# Fitting an antibody to a molybdopterin synthase sulfur carrier subunit

A surface that mixes hydrophobic side chains, charges and exposed backbone poses a chemical problem: a binder must cover the greasy parts without stranding polar groups away from water. The surface here belonged to the molybdopterin synthase sulfur carrier subunit from Calditrichota, and the binder was an antibody Fv.

Target sequence: MKVKLKFFAQLKEAARCSEKEVEMAAGARVADLARLLGEQFPEIDKYLNTVSFAVDNEYATPETPLHEGCEVALIPPISGG

Starting Fv: VH: EVKLLESGPGLVQPSQTLSLTCTVSGFSLTEYGVSWVRQPPGKGLEWIAAISFYDEKHYNSALKSRLSINRDTSKSQVFLKMNSLQTEDTAIYFCTREDDDDFLDYWGPGTMVTVSS VL: DIQMTQSPPSLSASLGDKVTITCQASQDVFFMLAWYQQKPGKAPRQLIRYISSLLLGTPSRFSGSGSGRDFSFSISNVASEDIASYYCLQEFSDPTFGAGTKLEIK

Modelled complex:
Amino acid sequence: MKVKLKFFAQLKEAARCSEKEVEMAAGARVADLARLLGEQFPEIDKYLNTVSFAVDNEYATPETPLHEGCEVALIPPISGG
Amino acid sequence: EVKLLESGPGLVQPSQTLSLTCTVSGFSLTEYGVSWVRQPPGKGLEWIAAISFYDEKHYNSALKSRLSINRDTSKSQVFLKMNSLQTEDTAIYFCTREDDDDFLDYWGPGTMVTVSS
Amino acid sequence: DIQMTQSPPSLSASLGDKVTITCQASQDVFFMLAWYQQKPGKAPRQLIRYISSLLLGTPSRFSGSGSGRDFSFSISNVASEDIASYYCLQEFSDPTFGAGTKLEIK
């Protein structure tokens, strides 16, 4: 199953792209994606504990299922400045 | 001091290609991206294109087939081309710097482009 | 593409009034929303980012609020220097401006 990632702010700098397509197993959830991202993108792993995930423009939980062609945004916390 | 300055032809004819240059100073194009925004006379703001600090290019979907954005980081310049100009492309064209969350924090003064026979 | 519906298209206010401008996004833009001021004949100036965070140099009489898809921008104690057009901008996807609100002082 293909999943489209969207990166913002320091995640874009670390990943050196704003969007990326990744292959996930059927039945994968947000938690499985977070684990895969830490393995495949070690440069962003340190941010993964603080980002929020949104699937198709809605905030998600680790249990949220993914689907073919869904868009997953990695939304970092806002800073005070 | 962060500065952006647009330069362009002023007057162009329909069907020609617009070429705009944004010259920046006070920051590096390897650290910040640049967007182009236009404003037709008496009308609102329209984002048209961007190039990121890592050379990723984005275009307004309605204009994408006519647009090309490029940069030369060693000259601190960003280039916008728009082909097949029409009179509705008459506008002030601004270049503006993208901050770390892509908000547009510094703006050039803009350059007027008139598309007329 | 995300559409930003900005209201009203124009406002007329007396000095000292409080005015409010709204923007509604066609989808959730989370906190990726900013407000810009454009005085006649000038380039736009960013006043607010992240919905409510005032940039350095933005007077405290300006404020922003909202979440998700629905956002508001307010000016308390409107002054003559506030004569301008105001725009919201979303940055969750490729940027989209609201249509703008022209503020006049009567």
């Amino acid at each position: 199953m293909k999943v489209k990632l969207k990166f913002f702010a320091q995640l874009k700098e670390a990943a050196r792209c704003s969007e990326k397509e990744v292959e996930m197993a059927a039945g994968a959830r947000v938690a499985d994606l977070a684990r895969l991202l830490g393995e495949q993108f070690p440069e962003i792993d340190k941010y993964l504990n603080t980002v929020s995930f949104a699937v198709d423009n809605e905030y998600a939980t680790p249990e949220t299922p993914l689907h073919e062609g869904c868009e997953v945004a990695l939304i970092p916390p806002i800073s005070g400045g | 001091e962060v500065k952006l300055l647009e330069s362009g032809p002023g007057l162009v004819q329909p069907s020609q290609t617009l070429s705009l240059t944004c010259t920046v100073s006070g920051f590096s194009l390897t650290e910040y991206g640049v967007s182009w925004v236009r404003q037709p006379p008496g009308k609102g703001l329209e984002w048209i294109a961007a190039i990121s600090f890592y050379d990723e290019k984005h275009y307004n979907s309605a204009l994408k087939s006519r647009l090309s954005i490029n940069r030369d980081t060693s000259k601190s310049q960003v280039f916008l081309k728009m082909n097949s100009l029409q009179t509705e492309d008459t506008a002030i064209y601004f270049c503006t710097r993208e901050d770390d969350d892509d908000f547009l924090d510094y703006w050039g003064p803009g350059t007027m482009v008139t598309v007329s026979s | 593409d995300i559409q930003m519906t900005q209201s009203p298209p124009s406002l007329s206010a007396s000095l000292g009034d409080k005015v409010t401008i709204t923007c509604q996004a066609s989808q959730d833009v989370f906190f990726m929303l900013a407000w810009y001021q454009q005085k006649p004949g000038k380039a736009p100036r960013q006043l607010i980012r992240y919905i409510s965070s005032l940039l350095l140099g933005t007077p405290s009489r300006f404020s922003g609020s909202g979440s998700g898809r629905d956002f508001s921008f307010s000016i308390s104690n409107v002054a003559s220097e506030d004569i301008a057009s105001y725009y919201c901008l979303q940055e969750f996807s490729d940027p989209t401006f609201g249509a703008g609100t022209k503020l006049e002082i009567k």

None of these antibodies was made or assayed, so all structures and binding effects are predictions. Residues are numbered sequentially along each chain. Each design was built from, and compared with, the best one so far, called the parent.

## Light CDR-L1 and the heavy-chain loops

The first design combined heavy D100Q with light F30L. Heavy D100 only grazed target A9, whereas light F30 lay against target A54, N57, Y59 and I75. Predicted binding was essentially unchanged, and the parent stayed. The leucine kept only Y59, but heavy D102 gained a hydrogen bond to the target A9 backbone, and light F92 reached target N57. Such gains may have offset the lost packing.

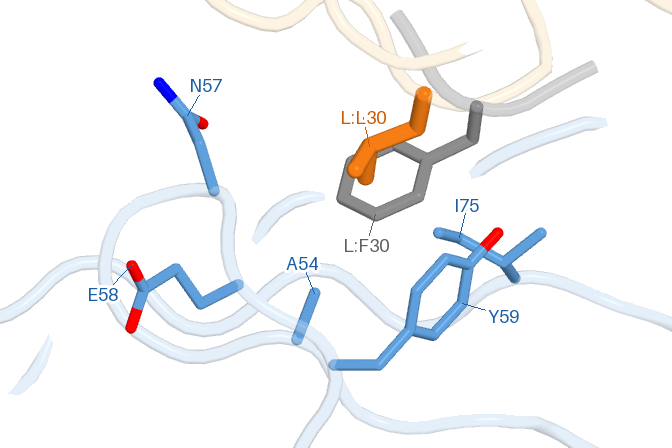
Light F30L beside target A54, N57, E58, Y59 and I75, with the old side chain gray, the new one orange and the target blue. These views use one predicted model apiece and draw its polar contacts as dashes; some don't hold up in repeat predictions, and the text doesn't count them.

Heavy D100E lengthened the acid that grazed target A9. Computed binding held steady, and the mutation was dropped. Glutamate merely brushed target A9 and E13, suggesting a position at the fringe of the interface.

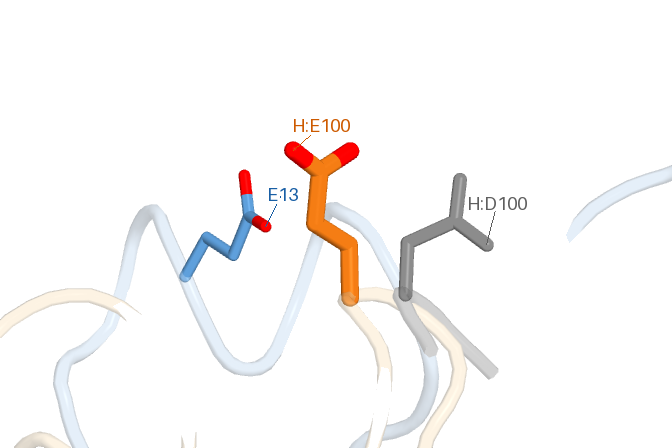
Heavy D100E near target E13.

Next came heavy Y54F with light F92D. Heavy Y54 rested against target R16 and C17, while light F92 covered target F8 and A73 and hydrogen-bonded through its backbone to target K6. The pair scored far below the parent, and no reliable complex emerged. Placing a charge against hydrophobic residues was a plausible cause, although the mutations were not separated.

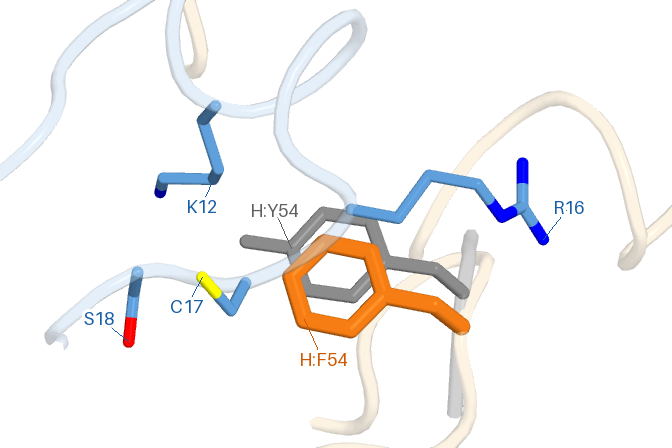
Heavy Y54F with target K12, R16, C17 and S18.

Light F30I, on its own, replaced the ring spanning target A54, N57, Y59 and I75. Predicted binding was weaker. Isoleucine retained Y59 and I75 but lost A54 and N57, and new contacts elsewhere did not compensate. A branched chain probably covered this patch less well than a flat ring.

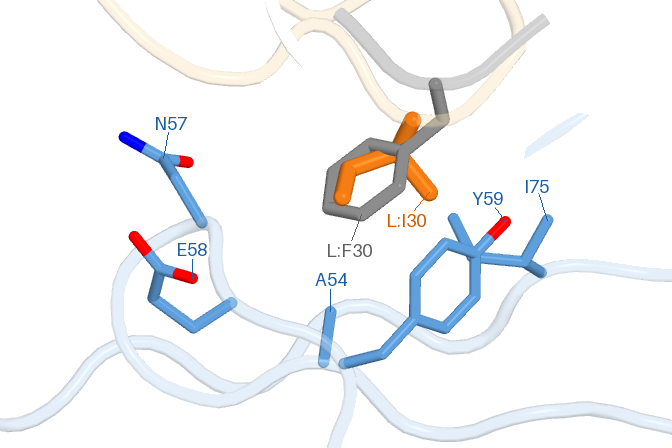
Light F30I against target A54, N57, E58, Y59 and I75.

Heavy D100S and light F30V shortened both the residue near target A9 and the one over the target Y59 patch. Computed binding fell sharply, and the antibody could not be placed with confidence. Valine may have been too small for the patch, but its effect was not isolated.

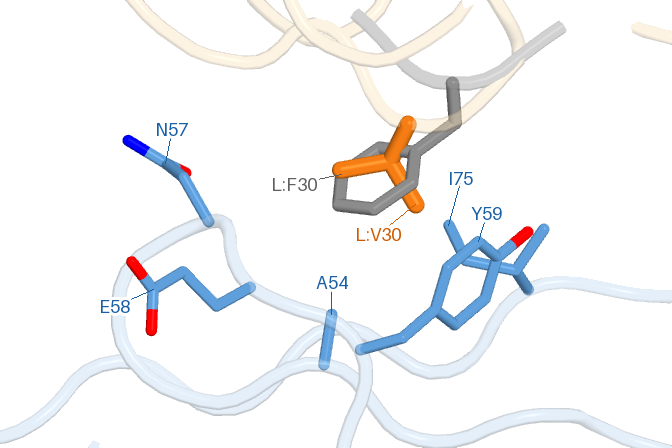
Light F30V with target A54, N57, E58, Y59 and I75.

Heavy F53W enlarged a ring that contacted target E13, while light F30L again altered the cover over the target Y59 patch. This design was predicted to bind more weakly. Tryptophan reached target E13 and R16, and leucine met target Y59 and I75. Because leucine had been tolerated alongside heavy D100Q, the cost may have come from tryptophan or from the combination.

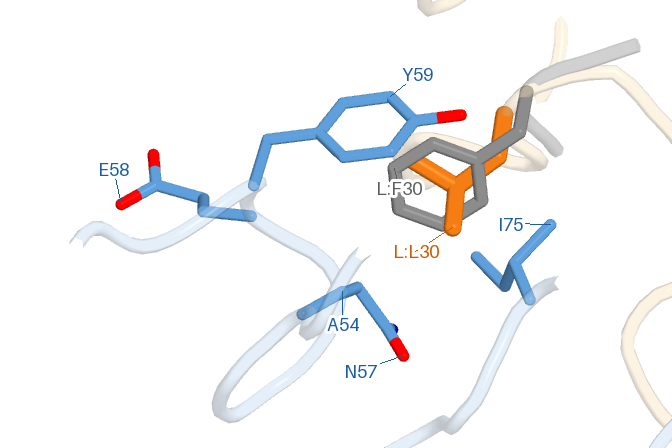
Light F30L facing target A54, N57, E58, Y59 and I75.

## Light CDR-L2 and CDR-L3

Light F92L changed only the ring covering target F8 and A73. It was predicted to destabilize the complex severely, leaving no dependable binding geometry. Leucine is hydrophobic and offers the same backbone for bonding to target K6, so the size and flatness of phenylalanine probably mattered.

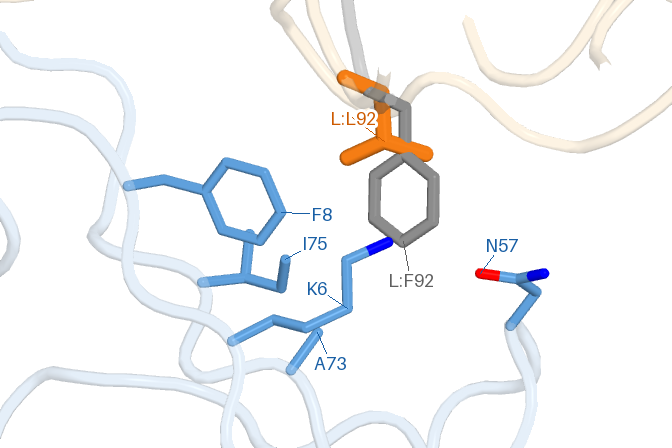
Light F92L among target K6, F8, N57, A73 and I75.

Light S53Q/E91I changed a serine with no consistent target contact and a glutamate that skimmed target F8. Predicted binding was stronger, and this design became the parent. Glutamine reached the target S79 backbone with a hydrogen bond, isoleucine still only skimmed F8, and heavy D102 added packing against target K12. The longer polar side chain, the removal of charge near an aromatic ring, or both could have helped.

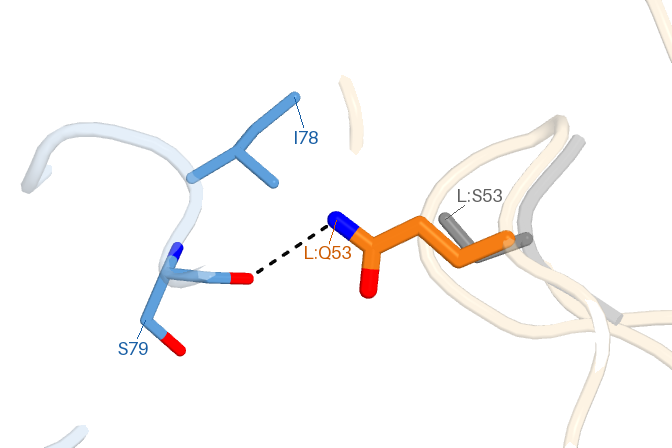
Light S53Q beside target I78 and S79.

## The target helix and the Y59 patch

Heavy F53R replaced the ring against target E13, and light F30Y added a hydroxyl to the ring over target Y59 and its neighbors. The design scored far below the new parent, with no trustworthy arrangement of the partners. Arginine might in principle have paired with E13, but no contacts were available to explain the result.

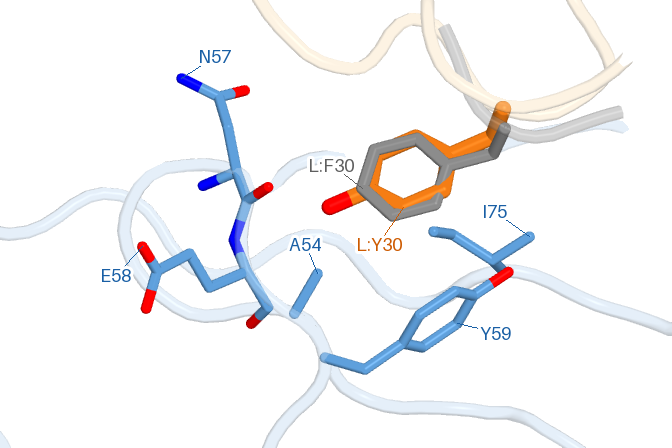
Light F30Y with target A54, N57, E58, Y59 and I75.

Heavy D100Y with light F30Y put tyrosines both at the fringe near target A9 and over the target Y59 patch. Computed binding dropped steeply. Yet heavy Y100 contacted target Q10 and hydrogen-bonded to E13, and light Y30 hydrogen-bonded to the target N57 backbone. Light Q53 lost its bond to target S79, perhaps reflecting a shifted fit, but the contacts did not account for so large a fall.

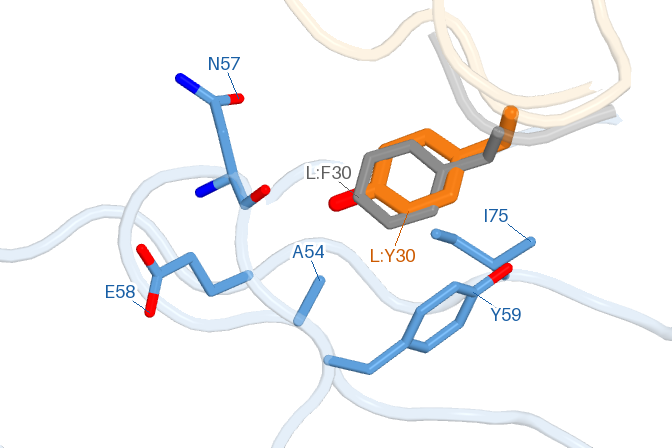
Light F30Y against target A54, N57, E58, Y59 and I75.

Heavy F53I with light F30Y again changed the rings facing target E13 and Y59. Predicted binding was much weaker, and the orientation of the antibody remained uncertain. Light Y30 was common to all these large losses, suggesting that its hydroxyl fitted poorly, although it was never tried alone.

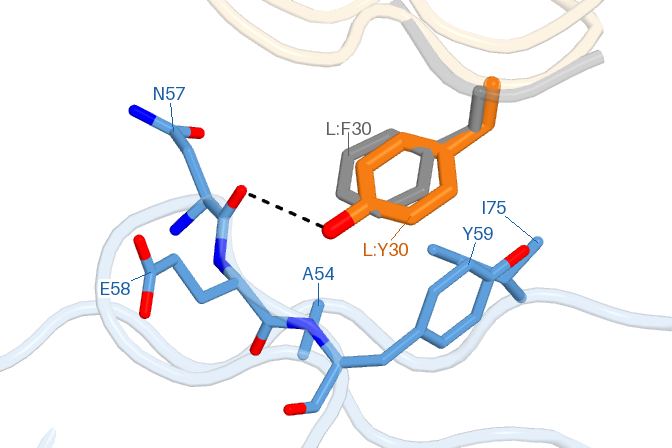
Light F30Y near target A54, N57, E58, Y59 and I75.

## Loops facing target C17 and I78

Heavy Y54F returned, now with light D28H. The tyrosine lay against target R16 and C17, and the aspartate scarcely met target N57. This pair was predicted to bind more tightly and was carried forward. Phenylalanine kept the old contacts and added target K12, while histidine brushed target N57 and Y59. Losing the hydroxyl may have let the ring settle closer, or losing an acid near target E58 may have helped. The result also pointed to light F92D as the likelier cause of the earlier loss with heavy Y54F.

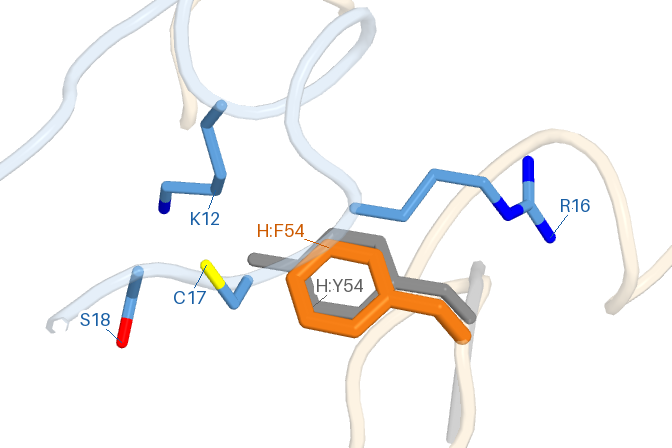
Heavy Y54F beside target K12, R16, C17 and S18.

Light F31H altered a ring resting against target I78. Computed binding went up, giving a new parent. Histidine preserved that contact and hydrogen-bonded to the target P76 backbone. Proline has no backbone NH, so its carbonyl needed a donor, which imidazole could supply and phenylalanine could not. Light F30 and F92 also extended their packing, and heavy D102 bonded to the target A9 backbone, so the benefit may have spread beyond one residue.

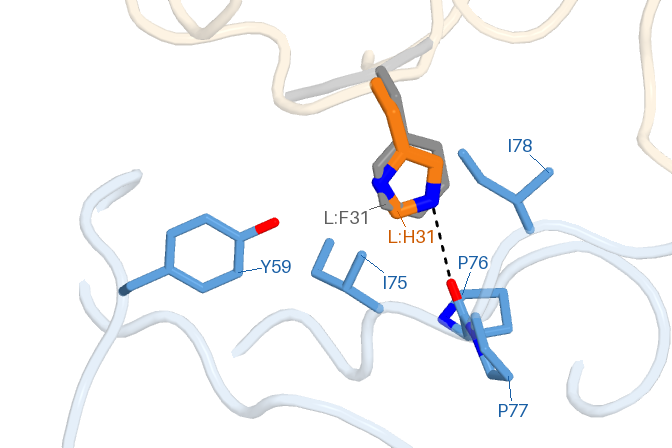
Light F31H with target Y59, I75, P76, P77 and I78.

## The polar rim and target F8

Heavy S52A/H58K changed a serine with no lasting target contact and a histidine at the edge of target S18. The design scored level with the parent and was set aside. Alanine stayed clear of the target and lysine only brushed target S18 and E19, consistent with peripheral roles.

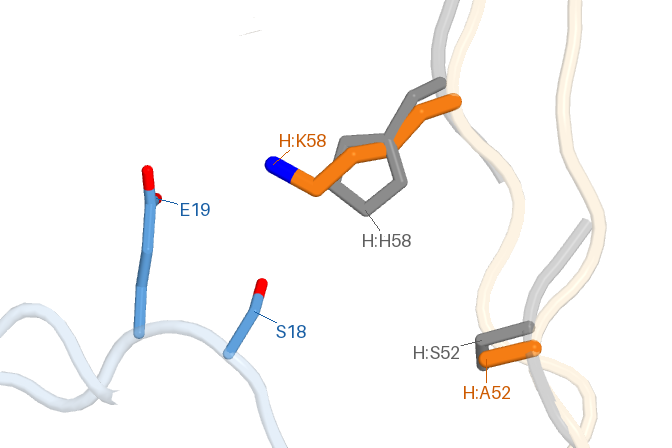
Heavy S52A/H58K near target S18 and E19.

Heavy D100S removed an acid that by now sat close to the like charge of target E13. Predicted binding hardly moved. Serine lightly touched target A9 and Q10, and any repulsion relieved was apparently small. This tolerance, though in a different parent, implicated light F30V in the earlier loss with heavy D100S.

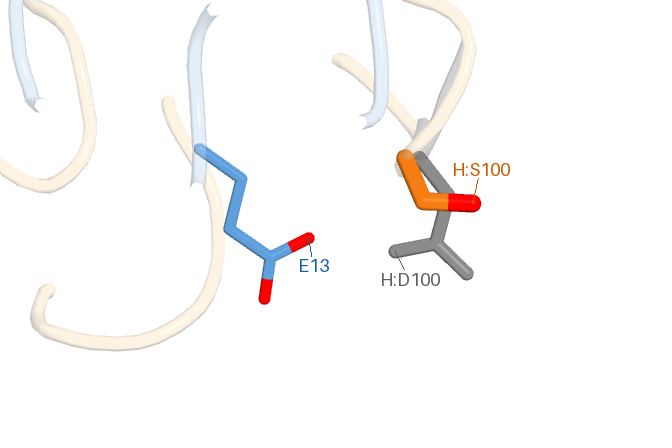
Heavy D100S near target E13.

Heavy H58K alone replaced the histidine bordering target S18. Computed binding stayed about the same, although lysine formed a hydrogen bond to S18 and a salt bridge with target E19. Exposed ion pairs often gain little over hydration by water, which may have been the case here.

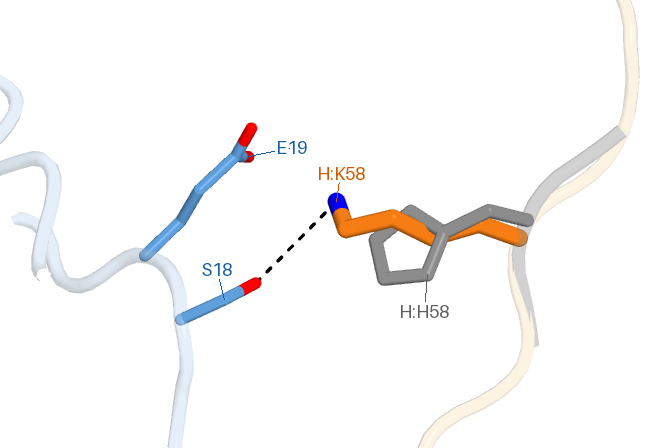
Heavy H58K with target S18 and E19.

Heavy H58K, beside target S18, was then joined by light M32F, replacing a methionine that contacted target F8 and P76. No clear change in binding was predicted, and the parent was retained. Lysine again paired with target E19, and phenylalanine traded P76 for target I75 while keeping F8. The extra contacts of heavy D102 and light F30 and F92 disappeared, perhaps canceling any gain.

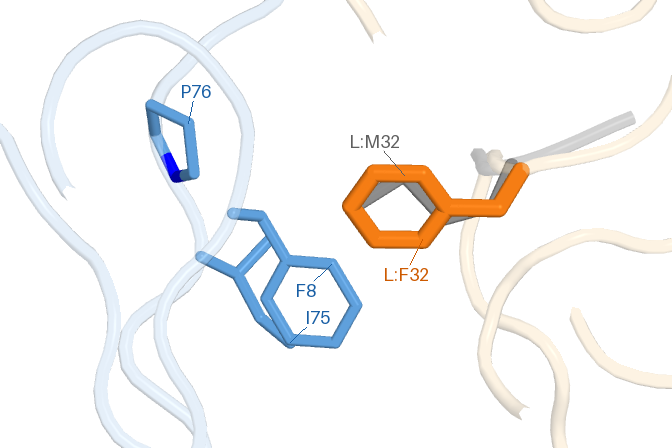
Light M32F against target F8, I75 and P76.

## The whole interface

The best design carried heavy Y54F and light D28H/F31H/S53Q/E91I. It was predicted to bind far more tightly than the starting antibody, with a confidently modeled interface.

Final Fv: VH: EVKLLESGPGLVQPSQTLSLTCTVSGFSLTEYGVSWVRQPPGKGLEWIAAISFFDEKHYNSALKSRLSINRDTSKSQVFLKMNSLQTEDTAIYFCTREDDDDFLDYWGPGTMVTVSS VL: DIQMTQSPPSLSASLGDKVTITCQASQHVFHMLAWYQQKPGKAPRQLIRYISQLLLGTPSRFSGSGSGRDFSFSISNVASEDIASYYCLQIFSDPTFGAGTKLEIK

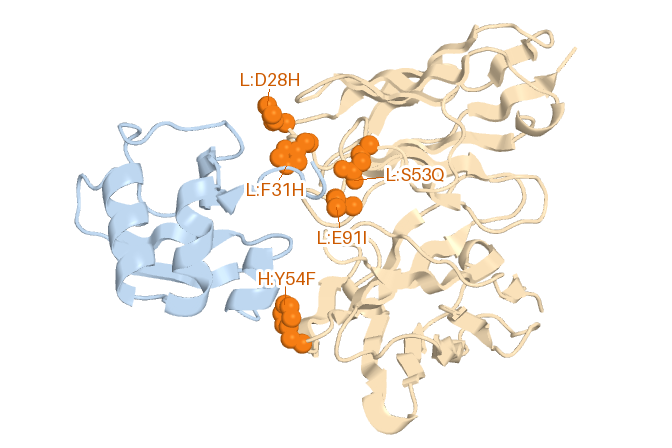
The final complex, with the target pale blue, the antibody pale orange and the side chains that differ from the start as orange spheres.

The predictions favored phenylalanine at light 92, over target F8, A73 and I75, and at light 30, over target A54, N57, Y59 and I75. Smaller or charged replacements at light 92 accompanied large losses, as did valine or tyrosine at light 30, where isoleucine also cost predicted binding and leucine at best broke even.

Along the target's tail, the predictions favored packing combined with hydrogen-bond donors. Light H31 and Y50 covered target I78, light H31 bonded to the target P76 backbone, and light Q53 reached that of target S79, a residue also held by light R49 and heavy D101.

On the heavy side, the favored arrangement kept aromatic rings at 53 and 54 against target K12, E13, R16 and C17, with heavy D102 paired to target K12 and heavy E56 bonded to target S18. Changes at heavy 58 and 100 brought no predicted gain, even with new polar bonds. Overall, the predictions favored preserving the central phenylalanines and supplying donors to nearby backbone, while avoiding smaller or more polar side chains at light 30 and 92.